The target is a four helix bundle protein from unclassified Bacteroidota.

Target sequence: MSELRPRTKRFAVAIFRFCDALPEGPSVRVIRRQLMRSASSIGANYRAACHARSRAEFLSKMSVAEEEADETEYWLELLDELDHAPEVPLSKLRDEAHQITSMIIASIKTARKEQ

Starting minibinder sequence: MTREELELELFIAIYVAQKRGDRELLERYLRALEEAIEAEVRAGRDARGLREIREYLRAYLRR

Folding the sequences together gives this model.
Amino acid sequence: MSELRPRTKRFAVAIFRFCDALPEGPSVRVIRRQLMRSASSIGANYRAACHARSRAEFLSKMSVAEEEADETEYWLELLDELDHAPEVPLSKLRDEAHQITSMIIASIKTARKEQ
Amino acid sequence: MTREELELELFIAIYVAQKRGDRELLERYLRALEEAIEAEVRAGRDARGLREIREYLRAYLRR
């Protein structure tokens, strides 16, 4: 399994490249902006969690990363429902978002158990 | 890097080149992809994910 820190960064880059190539349109414009923000925030908050000086600070930053990962999945689902993008790269983006979410949730569970 | 991550990056690169209409780059990707598929088959590994990318790319280049 890849380390989460570089993996979330690569994911953000993939999202940015995907979003830059999306077609024009009012619904696409809204979703593109939100997707780029939420996807890049996952890695930013995970990086902050890596620098946490307490377990409480770590869990706080990881909780934000989890929220941003879930929001990213939502925007990708919305794109899929609106049929604005080819399904093949969207399915791979959705799969990666789900993997990242799962890894964050697992990390939170571990940190909570190790009081 | 996992195989799934590598395939995602390749799909994104192809998607971006496709949207730019860069057929020369897409043809280069197709050649590299054919070589990668042959290498995986020779190694006895599963090439299904790479073949899916190839068929997506071939469909575009025929248009």

Every structure and outcome described here was computed, and none comes from a binding measurement.

## Variant 1: Tyr15 to Val

Changing Tyr15 to Val in the binder's first helix gave a poorer predicted binder than the starting design. The tyrosine had rested against the target's Phe18, Ala21, Pro86 and Pro89, and the variant had no reliable pose. In this sequence, the smaller valine may have left too little contact.

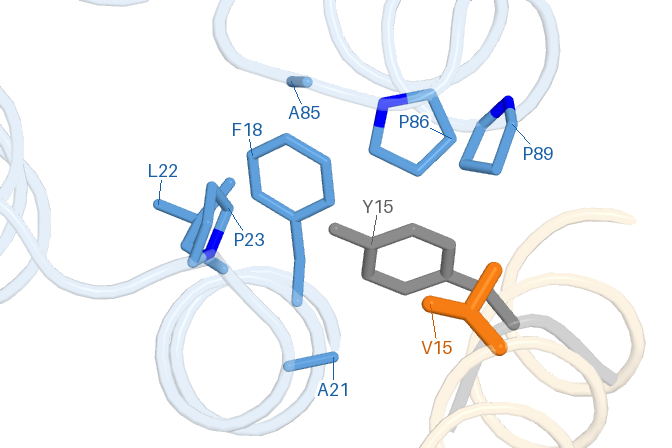
Tyr15 to Val near the target's Phe18, Ala21, Pro86 and Pro89, with the old side chain gray, the new one orange and target residues blue. Only one of the repeated predictions is pictured each time, with dashes for its possible hydrogen bonds; the text goes by what most predictions agree on, which may be fewer bonds.

## Variant 2: Glu5 to Tyr

With Glu5 changed to Tyr, the design was a poorer predicted binder. This first-helix glutamate had formed salt bridges with the target's Arg7 and Arg10. Neutral tyrosine cannot supply that charge pairing, which may be why the model found no convincing complex.

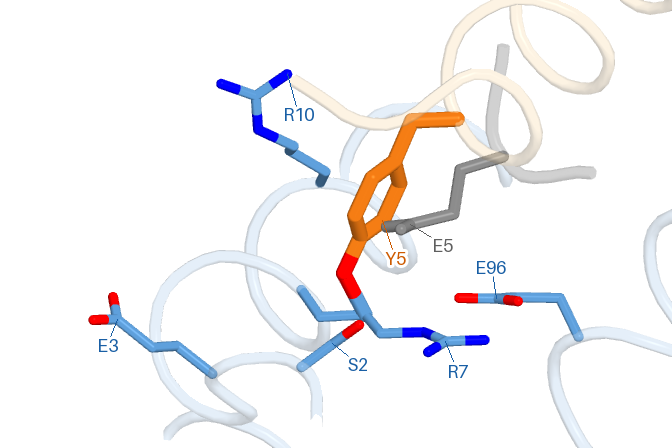
Glu5 to Tyr beside the target's Arg7, Arg10 and Glu96.

## Variant 3: Met1 to Asp

Met1 to Asp, at the binder's N-terminal tip, produced a poorer predicted binder. Methionine had lain against the target's Arg10, and with aspartate the binder's placement was uncertain. A long nonpolar chain may suit arginine's hydrocarbon stem better than a short acid does.

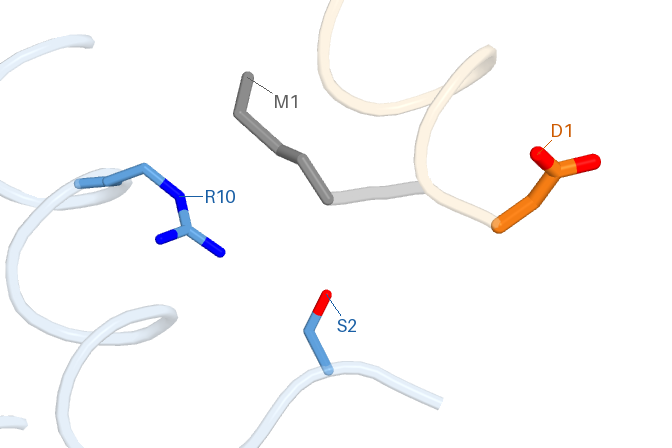
Met1 to Asp, overlaid on the earlier pose near the target's Ser2 and Arg10.

## Variant 4: Ile12 to Leu

The Ile12 to Leu variant was a poorer predicted binder. From the first helix, isoleucine had touched the target's Arg17, Phe18 and Leu93. Leucine is similarly hydrophobic but branches farther from the backbone, so shape may account for the lack of a dependable pose.

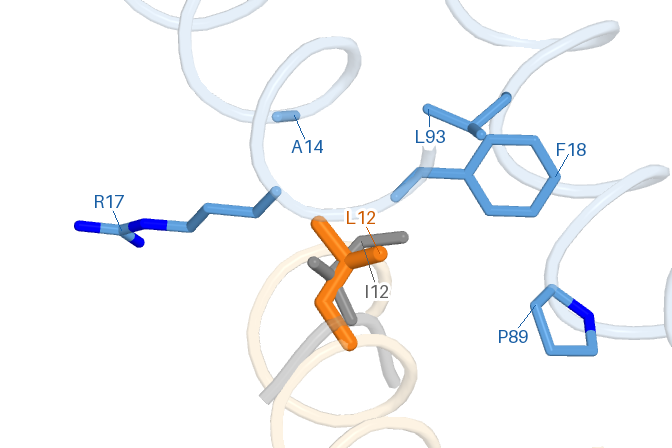
Ile12 to Leu among the target's Arg17, Phe18 and Leu93.

## Variant 5: Phe11 to Tyr

Substituting the binder's Phe11 to Tyr yielded a better predicted binder, which became the running best. Both rings reached from the first helix to the target's Val88 and Lys92. Meanwhile, the binder's Glu7 lost its salt bridge to Lys92, and its Ile12 left the target's Arg17. These contacts do not explain the gain.

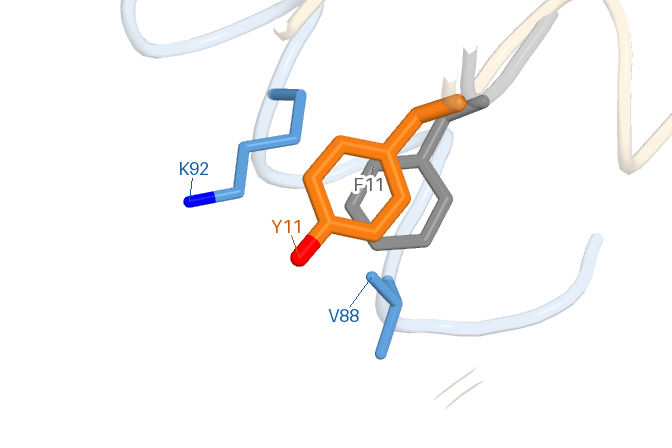
Phe11 to Tyr beside the target's Val88 and Lys92.

## Variant 6: Leu8 to Gln

Leu8 to Gln made a far poorer predicted binder than the running best. The first-helix leucine had nestled against the target's Lys92, Leu93 and Glu96, and the variant could not be placed reliably. Burying a polar amide against Leu93 and the stems of its charged neighbors was probably costly.

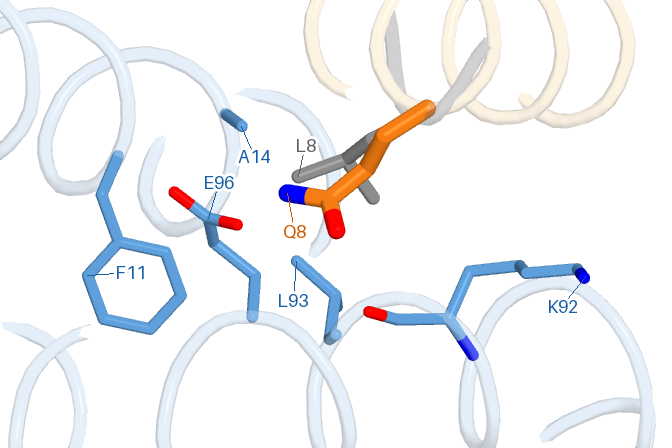
Leu8 to Gln, overlaid on the earlier pose near the target's Lys92, Leu93 and Glu96.

## Variant 7: Glu5 to Ala

Trimming Glu5 to Ala left a poorer predicted binder. In the running best, glutamate leaned on the target's Arg7 and paired with Arg10, whereas alanine made no consistent contact. Those interactions apparently outweighed any repulsion from the target's nearby Glu96.

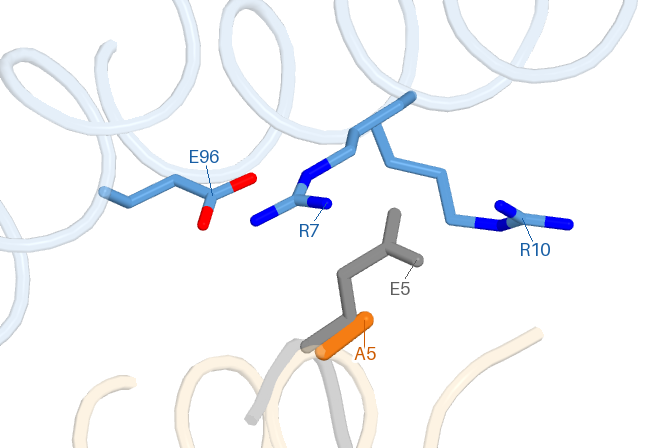
Glu5 to Ala near the target's Arg7, Arg10 and Glu96.

## Variant 8: Leu8 to Asn

A far poorer predicted binder came from Leu8 to Asn. No trustworthy pose replaced leucine's fit against the target's Lys92, Leu93 and Glu96. Asparagine is close to leucine in size, which again points to polarity as the likely problem.

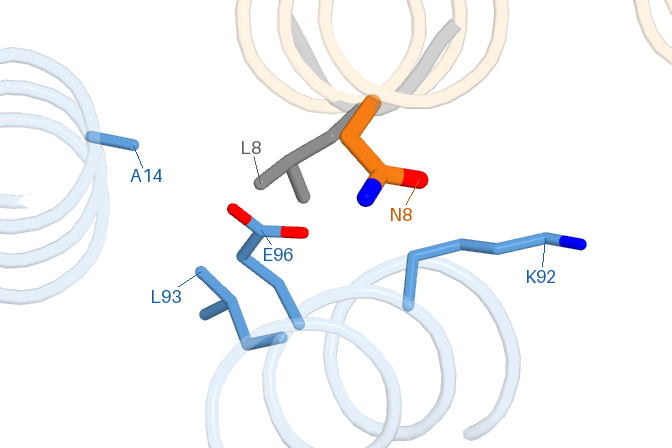
Leu8 to Asn, overlaid on the earlier pose near the target's Lys92, Leu93 and Glu96.

## Variant 9: Tyr15 to Val

Tyr15 to Val, now made alongside Tyr11, gave a better predicted binder and the new running best. Valine kept the target's Pro86 and Pro89 but gave up Phe18 and Ala21, including a hydrogen bond to the Ala21 backbone. The binder's Tyr11 and Tyr56 gained contact with Pro89, and its Ile12 returned to the target's Arg17.

The smaller side chain may have let its neighbors settle closer. Only the binder's residue 11 separated this sequence from variant 1, so the substitution's predicted effect depended on its surroundings.

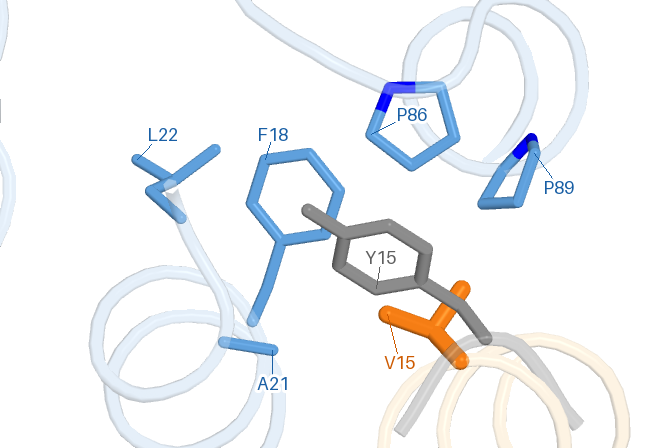
Tyr15 to Val near the target's Phe18, Ala21, Pro86 and Pro89.

## Variant 10: Tyr11 to Trp, Ile12 to Val, Val16 to Arg

Together, Tyr11 to Trp, Ile12 to Val and Val16 to Arg made a far poorer predicted binder, with no settled pose. Tryptophan added bulk where tyrosine had met the target's Val88, Pro89 and Lys92, and valine shortened the side chain facing Phe18 and Leu93. The new arginine put positive charge where Val16 had touched the target's Arg17. Any of these could have contributed.

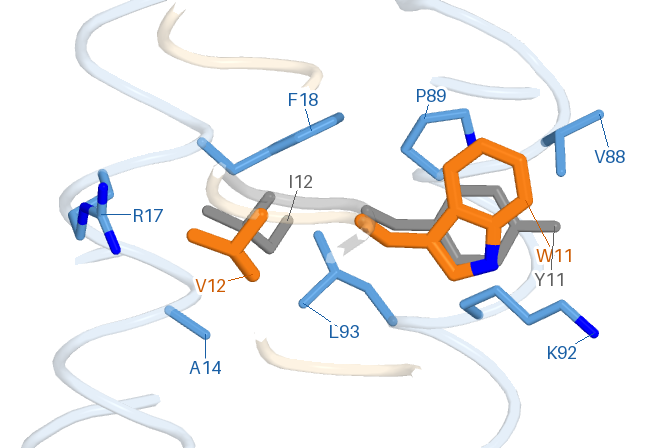
Tyr11 to Trp and Ile12 to Val, overlaid on the earlier pose near the target's Arg17, Phe18, Pro89 and Lys92.

## Variant 11: Lys19 to Leu

After Lys19 to Leu, late in the first helix, the design was a poorer predicted binder. Leucine kept the contact with the target's Ala21 and added Pro86, while the binder's Val15 and Val16 reached Phe18 and Ala21, respectively. However, its Ile12 lost the target's Arg17 and Phe18, so the new packing may have come at the expense of a more useful fit.

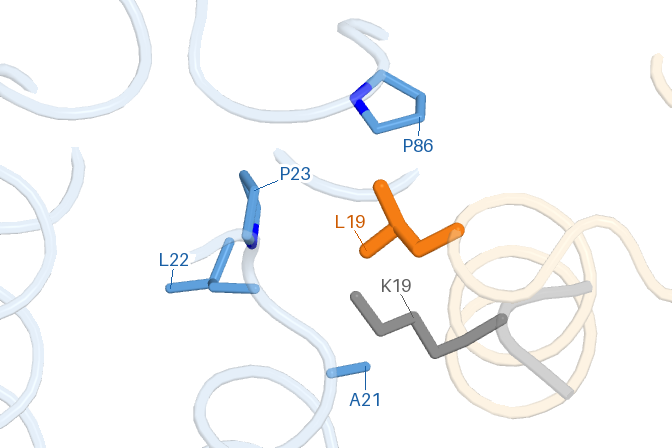
Lys19 to Leu beside the target's Ala21 and Pro86.

## Variant 12: Glu5 to Gln

Glu5 to Gln resulted in a poorer predicted binder. Glutamine still lay against the target's Arg7, but the hydrogen bond to Ser2 and the salt bridges to Arg7 and Arg10 were gone. The binder's Glu9 paired with Arg10 instead, seemingly without making up the loss. Because glutamine nearly matches glutamate in shape, this suggests that the charge mattered.

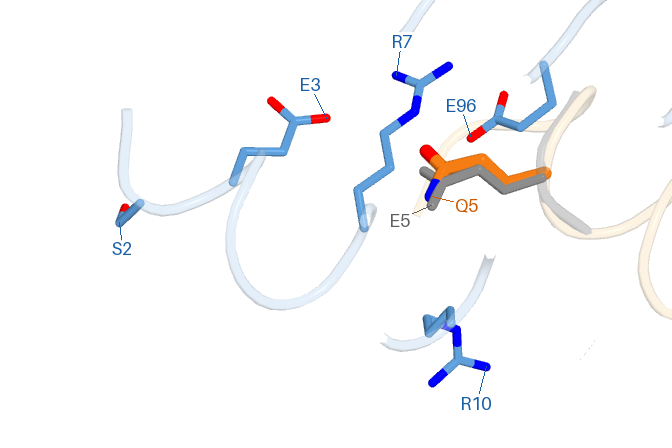
Glu5 to Gln near the target's Ser2, Arg7 and Arg10.

## Variant 13: Met1 to Val, Leu8 to Glu, Glu9 to Lys

Combining Met1 to Val, Leu8 to Glu and Glu9 to Lys gave a far poorer predicted binder, whose position was unresolved. Valine shortened the side chain that had met the target's Arg10, and lysine reversed a charge that had only grazed it. Glutamate put an acid by the target's Leu93 and Glu96. That fits the earlier trouble with polar residues at binder position 8, although the effects cannot be separated.

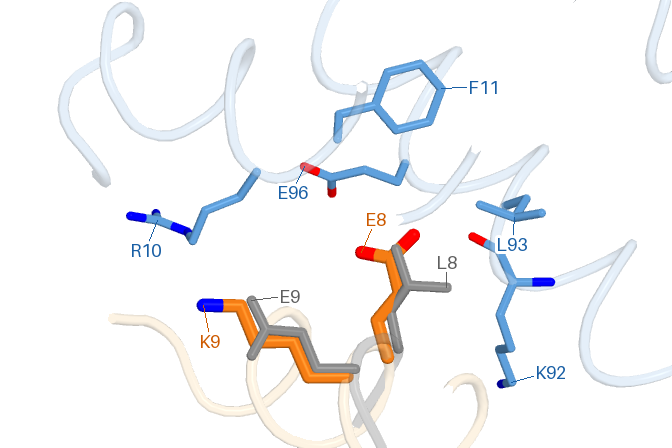
Leu8 to Glu and Glu9 to Lys, overlaid on the earlier pose near the target's Arg10, Leu93 and Glu96.

## Variant 14: Leu8 to Ile, Tyr11 to Val, Ile12 to Thr

The variant with Leu8 to Ile, Tyr11 to Val and Ile12 to Thr was a better predicted binder and became the running best. Ile8 kept leucine's partners, Val11 held the target's Pro89 and Lys92 but released Val88, and Thr12 traded isoleucine's contacts for the target's Ala14.

The target's Lys92 gained a salt bridge from the binder's Glu7, plus a backbone hydrogen bond from Gly49 and packing from Ile53, both in the third helix. The binder's Glu5 lost its salt bridge to the target's Arg7, and Val15 left Pro86. Smaller side chains may have let the binder close around Lys92, though no single substitution can be credited.

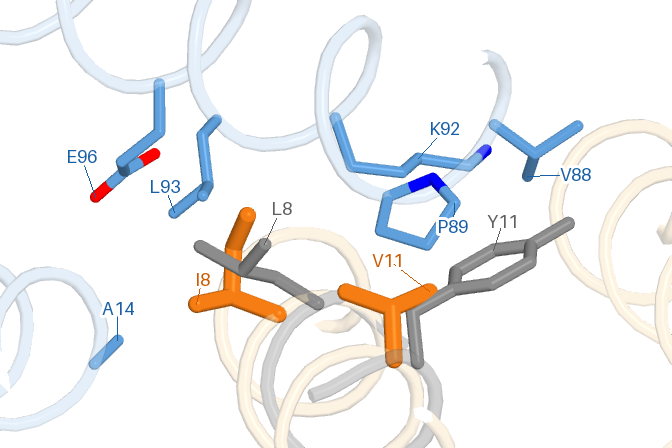
Leu8 to Ile and Tyr11 to Val near the target's Pro89, Lys92, Leu93 and Glu96.

## Variant 15: Ile53 to Lys

Ile53 to Lys turned the running best into a far poorer predicted binder. Isoleucine had rested on the target's Lys92. Replacing that nonpolar support with a like charge plausibly explains why no firm pose emerged.

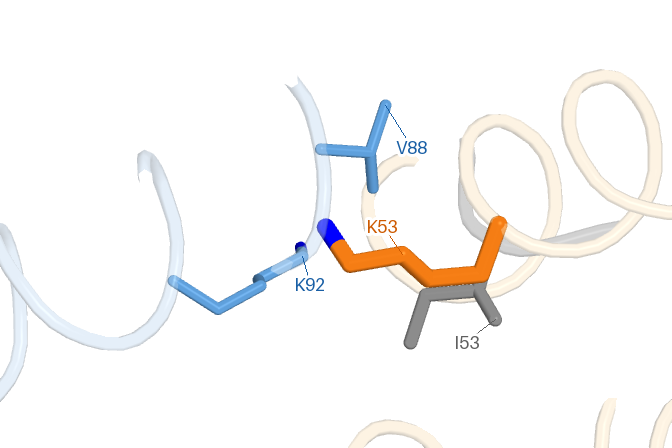
Ile53 to Lys, overlaid on the earlier pose near the target's Val88 and Lys92.

## Variant 16: Thr12 to Ile

Returning Thr12 to Ile gave about as good a predicted binder, and the running best kept threonine. Isoleucine retained the target's Ala14 and added Arg17 and Phe18, but the binder's Ile8 lost the target's Leu93. The changes may have offset each other.

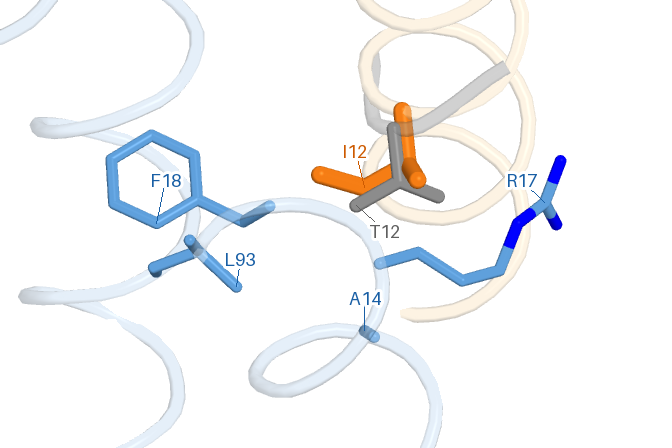
Thr12 to Ile among the target's Ala14, Arg17, Phe18 and Leu93.

## Variant 17: Glu4 to Thr, Glu7 to Ile, Gly49 to Ser

With Glu4 to Thr, Glu7 to Ile and Gly49 to Ser, the design was a far poorer predicted binder and lacked a credible pose. Glu4 had only brushed the target's Arg7 and Glu96, while Glu7 and Gly49 both held its Lys92. Isoleucine removed the salt bridge's acid, and serine may have crowded the backbone hydrogen bond, but neither was tested alone.

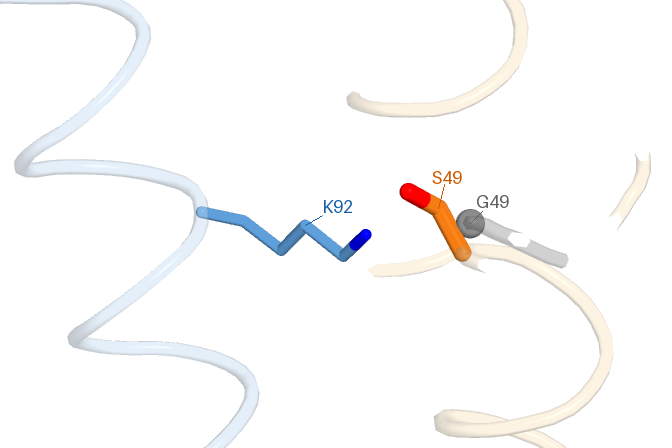
Gly49 to Ser, overlaid on the earlier pose beside the target's Lys92.

## Variant 18: Met1 to Leu, Glu4 to Gln, Ile8 to Leu

Met1 to Leu, Glu4 to Gln and Ile8 to Leu together produced a far better predicted binder, the new running best. Leu1 stayed on the target's Arg10, and Leu8 added Ala14 to isoleucine's partners. Gln4 lay against the target's Asp95 and hydrogen-bonded to its backbone and to Glu96, plausibly because a neutral amide suits that acidic patch better than another acid.

The binder's Glu5 also regained its salt bridge to the target's Arg7, while Thr12 and Val16 met Arg17. Each substitution's share of the gain is unknown.

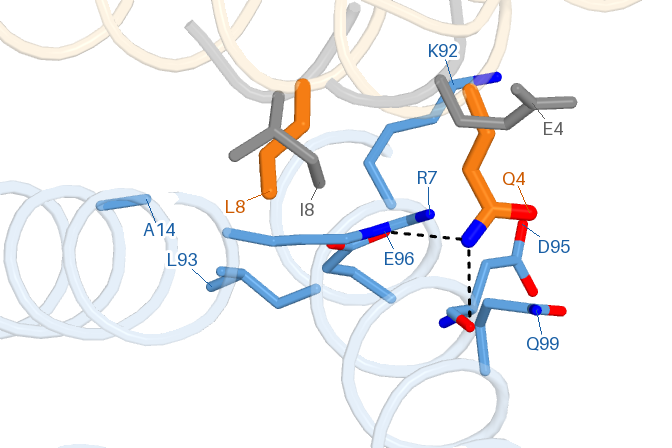
Ile8 to Leu and Glu4 to Gln near the target's Ala14, Leu93, Asp95 and Glu96.

## What this target wants

Variant 18 was the best overall, a far better predicted binder than the start, with a confidently modelled interface. It carried Leu1, Gln4, Val11, Thr12 and Val15 as its changes.

Final sequence: LTRQELELELVTAIVVAQKRGDRELLERYLRALEEAIEAEVRAGRDARGLREIREYLRAYLRR

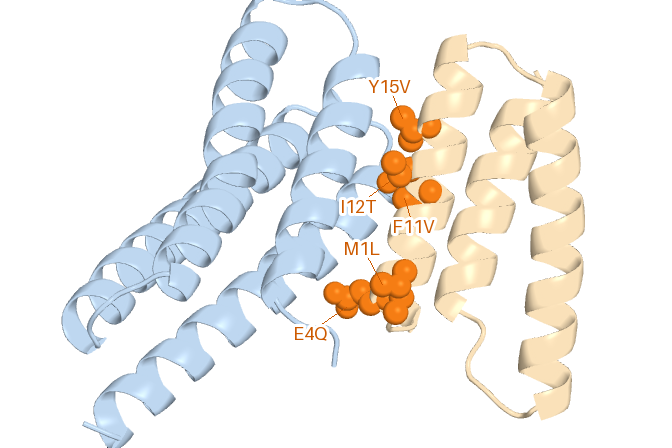
The final complex, with the target pale blue, the binder pale orange and side chains that differ from the start as orange spheres.

The predictions favor a first helix with Leu or Ile at position 8 against the target's Leu93, and glutamate at position 5 facing Arg7 and Arg10. They also favor surrounding the target's Lys92 with the binder's acidic Glu7 and Glu52 and nonpolar Leu8, Val11 and Ile53.

Other preferences were more conditional. Gln4 by the target's acidic patch and Leu1 on its Arg10 arrived together. Compact Val11 and Val15 suited the target's Pro89 alongside the binder's Tyr56, though the benefit of Val15 depended on residue 11. Position 12 accepted Thr or Ile in the one direct comparison.

On the binder, the predictions argue most strongly against polar residues at position 8 and lysine at 53. They also disfavor losing the charge at 5, aspartate at 1 and, in the settings tried, leucine at 12 or 19.